The target is an acyl carrier protein from Streptomyces.

Target sequence: MDATNRDVVSKAIGQYISENFLDGSDVSELAPDTPLVEWGVLSSMNTSLLLAYIQSDLGVAVPPTHLTARNFADLDAITDLVHTLATEAA

Starting nanobody, numbered sequentially along the chain: QVQLQESGGGLVQAGGSLRLSCAASGGTSRIRRMAWFRQAPGKAREFAAGIIVKSGYTDYEDSVKGRFTISRDNAKNTMYLQMNSLKPEDTAVYYCAAGVRLRGRYMSDLSYYDYWGKGTQVTVSS

Predicted starting complex, target first:
């Protein structure tokens, strides 16, 4: 999976969140600015599951210093973080 | 189809309390968010309180905060609105609403609710 393509990253993460945390089947059910942390979609457990997915399927390891509420506030924030890390590692 | 039925409305004196119920049926596993909206005579329909089904996160319009409490019994697919310290200004038709998608930035945006009940009248006399 090409983690240096921002649209690929956004679709992959959005689909994962919808399917695994929202009982949904379509990334269109989740807008890029929906408050994931504020609305409780991303708990500590769900964030840990998401990080494992990002590492296994996108090949991106998120350093602990980047595990902030701001970086994980919504799909746009998570996408920007992951895409930035992927392009820095390339 | 999700179907929503409100109950619990009525006439109450100022300072009193009422508890509204919204029973959901038909495809309820698809519901991601629920809310109460209200419409006073001659006014637009306004957000009162909302809840995210999976997380239990709640939000309230400023004018009802501290007086109204939204909750949901997941086993019964029923949402409640406990209304305390009622004022004549709370007089309105109260609508139950449900959304099957978790979209948008604000719980108060009417466009993100796909299903609506017929409403229940709450009248608060002085």

All structures and binding outcomes here come from computation, not from experiment.

The first trial paired Arg32Lys with Arg33Tyr in CDR1, and computed binding went down. In the parent sequence, Arg32 had grazed the target's Leu22 and Asp23, while Arg33 lay against its Trp39. The variant could not be placed reliably on the target, leaving it unclear which change mattered.

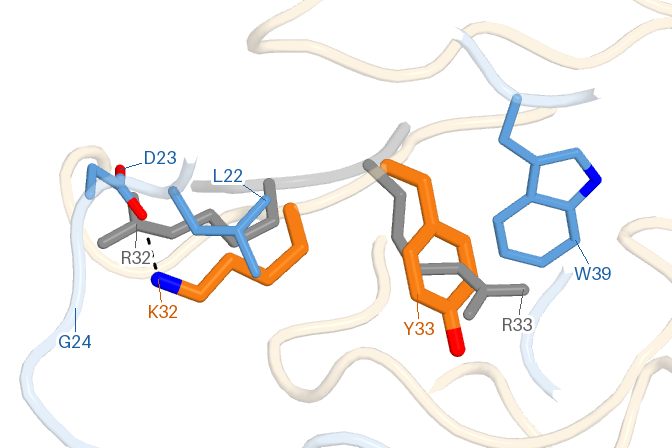
Arg32Lys and Arg33Tyr near the target's Leu22, Asp23 and Trp39, with old side chains gray, new ones orange and target residues blue. Here and below, any dashes link polar atoms that lie close in one sampled model; only those that persist from model to model count as bonds in the text.

Tyr57Phe in CDR2 and Arg103Gly in CDR3 together brought a predicted gain. Phe57 gave up a hydrogen bond to the target's Glu38 but still packed against Glu38 and Trp39. Where Arg103 had only brushed the surface, Gly103 made backbone hydrogen bonds with the target's Glu29 and Thr34, perhaps because shedding the side chain let the loop settle closer. Both changes entered the parent sequence.

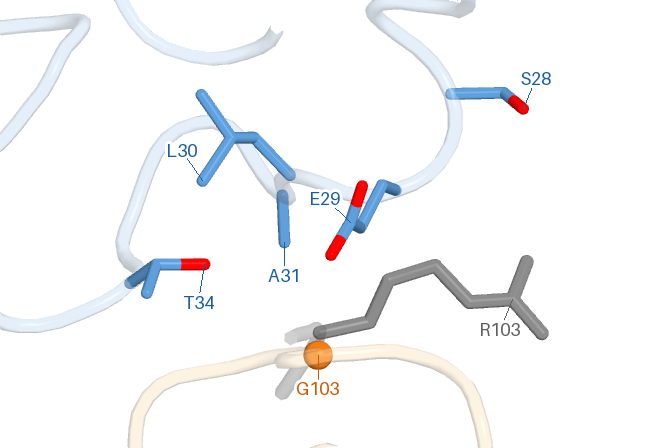
Arg103Gly beside the target's Glu29, Ala31 and Thr34.

With Lys54Ile in CDR2, computed binding rose again, and the change was kept. It traded a salt bridge to the target's Asp23 for a light touch on Leu22. Exposed salt bridges often contribute little, and a nonpolar residue may suit this spot better, though so faint a contact hardly explains the gain.

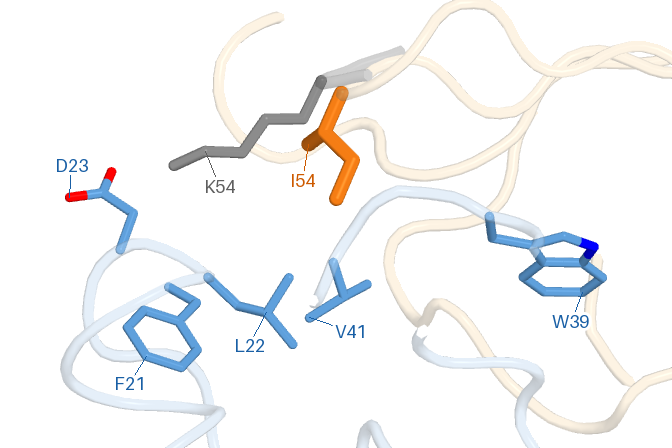
Lys54Ile near the target's Leu22 and Asp23.

The reversion Phe57Tyr left predicted binding about level, so Phe57 stayed. The hydroxyl restored the hydrogen bond to the target's Glu38, while the ring packed as before. That bond therefore seemed dispensable, which pointed to Gly103 as the likelier source of the second trial's gain.

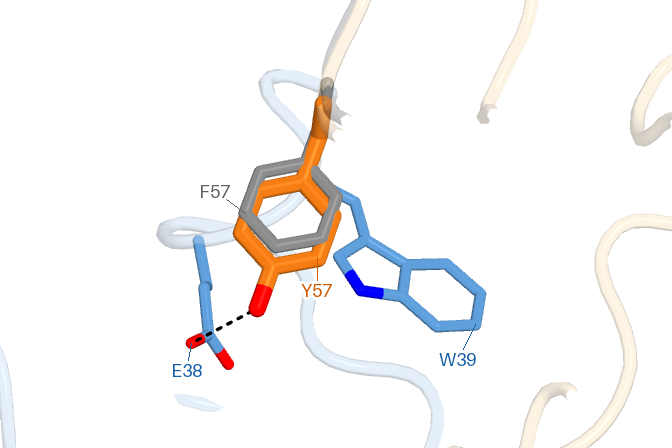
Phe57Tyr with the target's Glu38 and Trp39.

Next came Leu102Val and Gly103Leu in CDR3, and a large predicted loss. Leu102 had rested on the target's Leu22, Leu30 and Thr34; the shorter valine kept Leu22 and touched Trp39 but lost Leu30. Leu103 packed against the target's Glu29, Leu30 and Ala31, yet lacked glycine's backbone hydrogen bonds, for which packing was apparently a poor substitute.

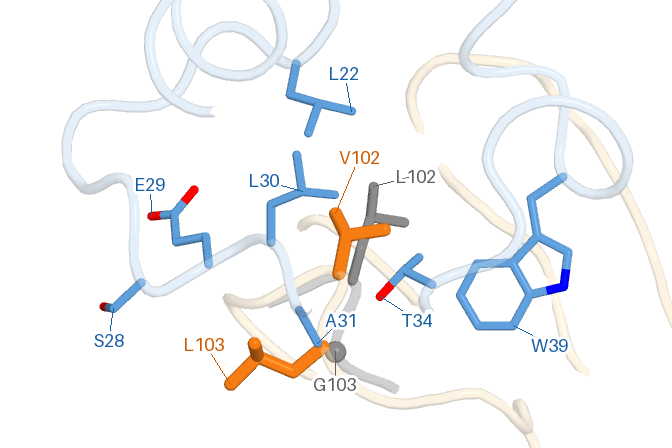
Leu102Val and Gly103Leu among the target's Leu22, Glu29, Leu30 and Thr34.

Computed binding fell steeply when Arg33Tyr was combined with Arg105Lys in CDR3. Arg33 had lain on the target's Trp39, and Arg105 on its Asp33 and Pro35. No dependable pose emerged. Tyr33 was shared with the first trial, making it a suspect, though the lysine could also have contributed.

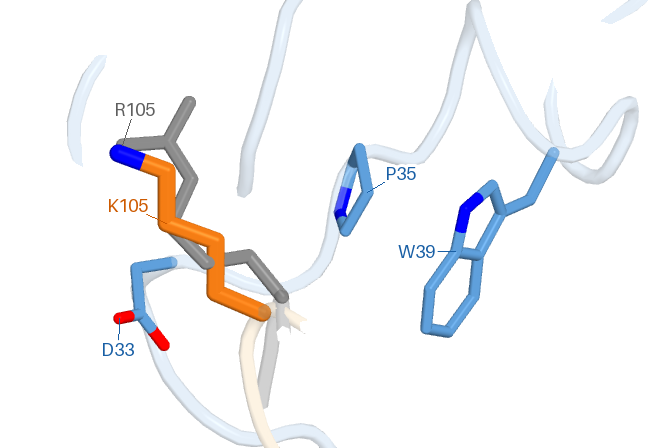
Arg105Lys near the target's Asp33 and Pro35.

Leu102Phe with Gly103Leu produced a large predicted loss. The phenyl ring reached the target's Trp39 and Val41 but left Leu30, and the binder's Arg32 lost a hydrogen bond to the Leu22 backbone. Leu103 again lacked glycine's backbone bonds, a plausible common cause whether its neighbour shrank or grew.

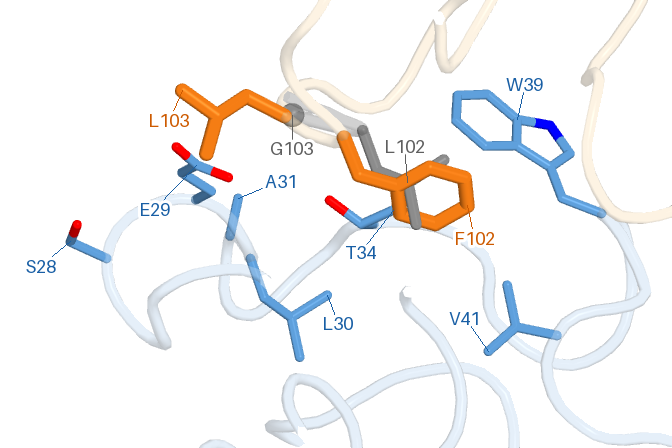
Leu102Phe and Gly103Leu among the target's Glu29, Leu30, Thr34, Trp39 and Val41.

For Leu102Ile and Arg105Asn, computed binding went down. Isoleucine held the target's Leu22 but lost Leu30 and Thr34, and the backbone bond to Thr34 shifted from the binder's Gly103 to Gly104. Asn105 preserved its predecessor's packing and added a hydrogen bond to the target's Asp33. Branching near the backbone may have fitted poorly at 102, although the changes were not separated.

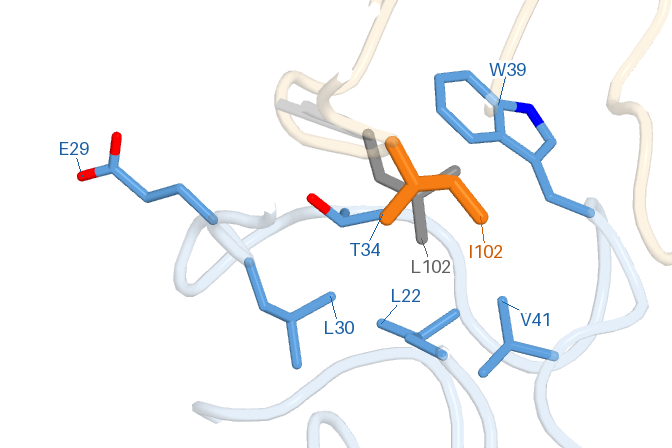
Leu102Ile near the target's Leu22, Leu30 and Thr34.

The following trial, Ser55Thr in CDR2 with Leu102Met, gave a predicted gain. Threonine retained serine's hydrogen bond to the backbone of the target's Trp39 and, with its extra methyl, extended its packing from Gly40 to Trp39 and Val41. Flexible methionine kept leucine's partners, including Leu30. The binder's Ile54 also settled onto Leu22, and Arg105 gained a backbone bond to Asp33. Snugger nonpolar packing probably helped, and both changes were carried forward.

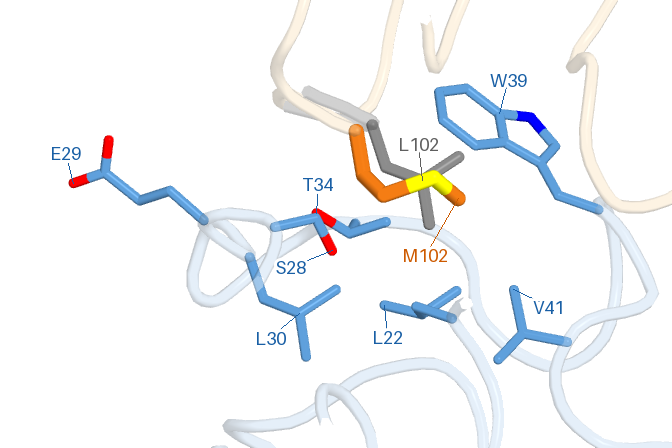
Leu102Met among the target's Leu22, Leu30 and Thr34.

Val100Leu and Gly104Asp, both in CDR3, raised computed binding and joined the parent sequence. The contacts did not explain why. Neither residue at 100 touched the target consistently, Asp104 skimmed the surface around the target's Asp33 as glycine had, and Arg105 lost its new backbone bond. An effect on the loop's own shape was one possibility.

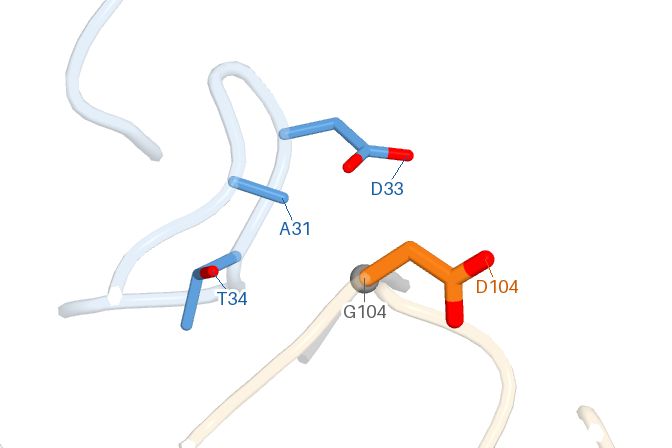
Gly104Asp near the target's Ala31, Asp33 and Thr34.

A large predicted loss followed Gly103Tyr and Asp104Arg. Tyr103 kept the backbone hydrogen bonds, and Arg104 formed a salt bridge with the target's Asp33. However, the binder's Met102 came away from Leu30, and Arg105 from Asp33. The added bulk may have disturbed neighbouring packing more than the charge pair could repay.

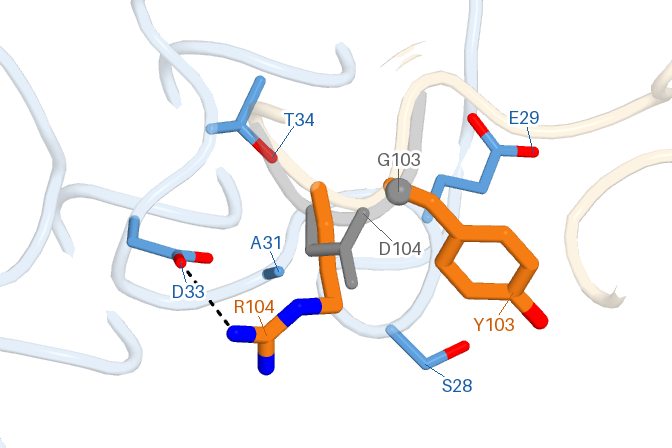
Gly103Tyr and Asp104Arg beside the target's Glu29, Asp33 and Thr34.

Asp104Tyr with Tyr112Lys, also in CDR3, sent computed binding sharply down. Tyr104 packed against the target's Ala31, which Tyr112 had grazed, while Lys112 found no lasting partner. The binder's Gly103 lost its backbone bond with Glu29, and Arg105 again left Asp33. Either change could have unsettled the loop.

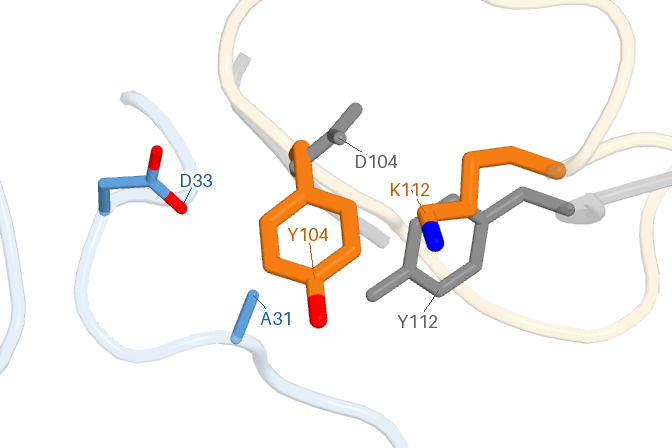
Asp104Tyr and Tyr112Lys with the target's Ala31 and Asp33.

Arg33Val, made alone, caused a large predicted loss. Arg33 by then only brushed the target's Trp39, and valine made no persistent contact, but the effects spread. The binder's Arg32 lost its bond to the Leu22 backbone, Gly103 its bond to Glu29, and Arg105 its packing on Asp33, while Asp104 sat close to that like-charged target residue. Arg33 therefore seemed to support the arrangement of the loops.

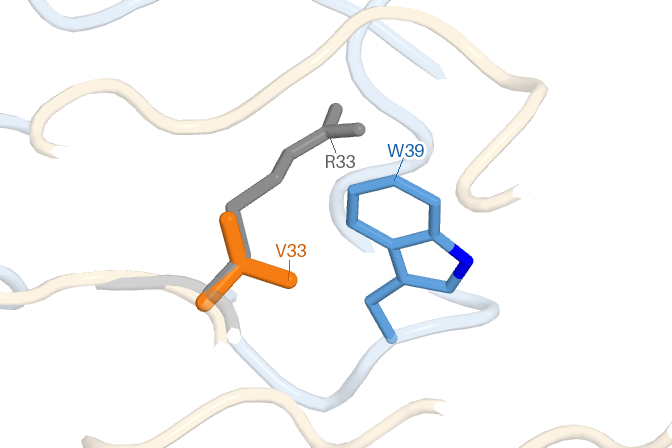
Arg33Val near the target's Trp39.

With Arg32Tyr and Arg33Ile, computed binding dropped steeply, and no trustworthy pose was found. In the parent sequence, Arg32 bonded to the backbone of the target's Leu22 and formed a salt bridge with Glu29, a charge pairing tyrosine cannot make. Replacing Arg33 might by itself have been enough, given the valine result.

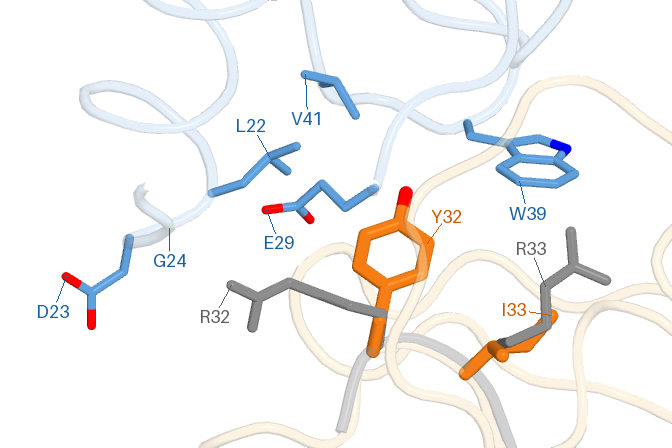
Arg32Tyr and Arg33Ile laid onto the earlier design's pose, near the target's Leu22, Glu29 and Trp39.

Phe57Leu and Asp104Glu led to a large predicted loss, with the binder's position left uncertain. Leucine removed the flat ring that had lain against the target's Glu38 and Trp39, and glutamate lengthened an acidic side chain near its Asp33. Poorer packing, charge repulsion or both could have been responsible.

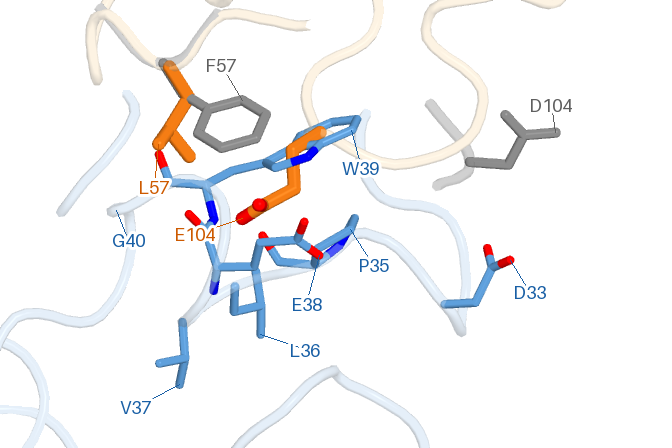
Asp104Glu and Phe57Leu laid onto the earlier design's pose, near the target's Asp33, Glu38 and Trp39.

Computed binding went far down with Arg30Thr in CDR1 and Phe57Pro, and the variant had no convincing pose. Arg30 had only skirted the target's loop from Asp23 to Ser25. Proline both removed the aromatic ring and constrained the backbone, making it the likelier cause, though it was never tried alone.

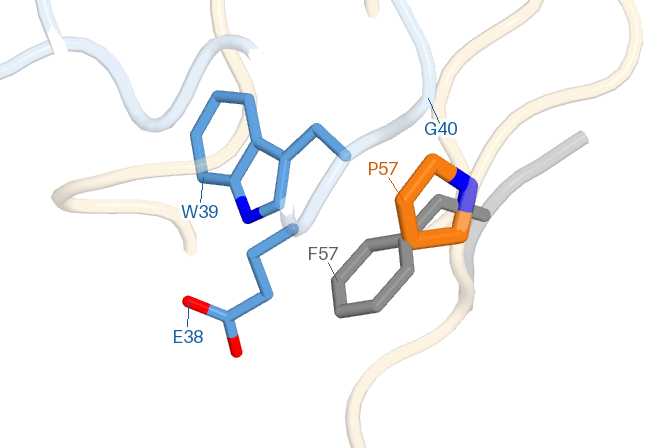
Phe57Pro laid onto the earlier design's pose, beside the target's Glu38, Trp39 and Gly40.

The best design came from the tenth trial and carried Lys54Ile, Ser55Thr, Tyr57Phe, Val100Leu, Leu102Met, Arg103Gly and Gly104Asp. Its interface was confidently modelled, with a large predicted gain over the start.

Final sequence: QVQLQESGGGLVQAGGSLRLSCAASGGTSRIRRMAWFRQAPGKAREFAAGIIVITGFTDYEDSVKGRFTISRDNAKNTMYLQMNSLKPEDTAVYYCAAGLRMGDRYMSDLSYYDYWGKGTQVTVSS

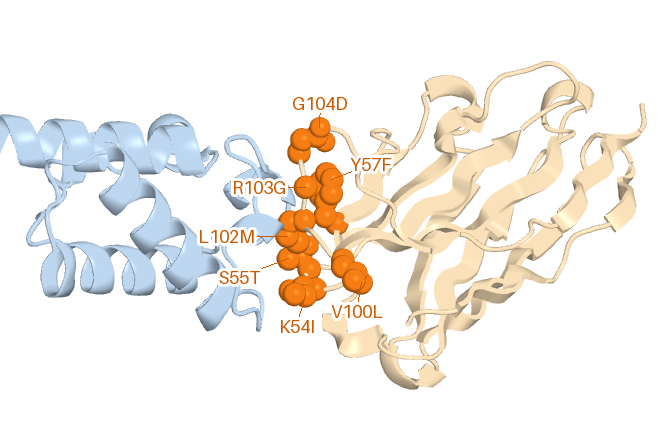
The whole final complex, with the target pale blue, the binder pale orange and side chains that differ from the start as orange spheres.

Overall, the predictions favored nonpolar cover for the target's Trp39 and Leu22. Around Trp39 this came from the binder's Ile52, Met107, a small hydrogen-bonding Thr55 and an aromatic residue at 57, either Phe or Tyr. Ile54 covered Leu22, as did position 102, where Met or Leu also reached Leu30 and Thr34.

Along the target's Glu29 to Pro35 stretch, they favored a close backbone fit, with glycine at binder position 103, a small residue at 104, and Arg101 and Arg105 lying against the surface. In CDR1 they favored keeping Arg32, paired with the target's Glu29, and Arg33, despite its slight contact.

Replacing Arg33, losing the ring at 57, putting Val, Ile or Phe at 102, and adding bulk at 103 or 104 all accompanied predicted losses, although only the Arg33 effect was isolated. Extra salt bridges and side-chain hydrogen bonds to this acidic surface were no dependable route to better computed binding.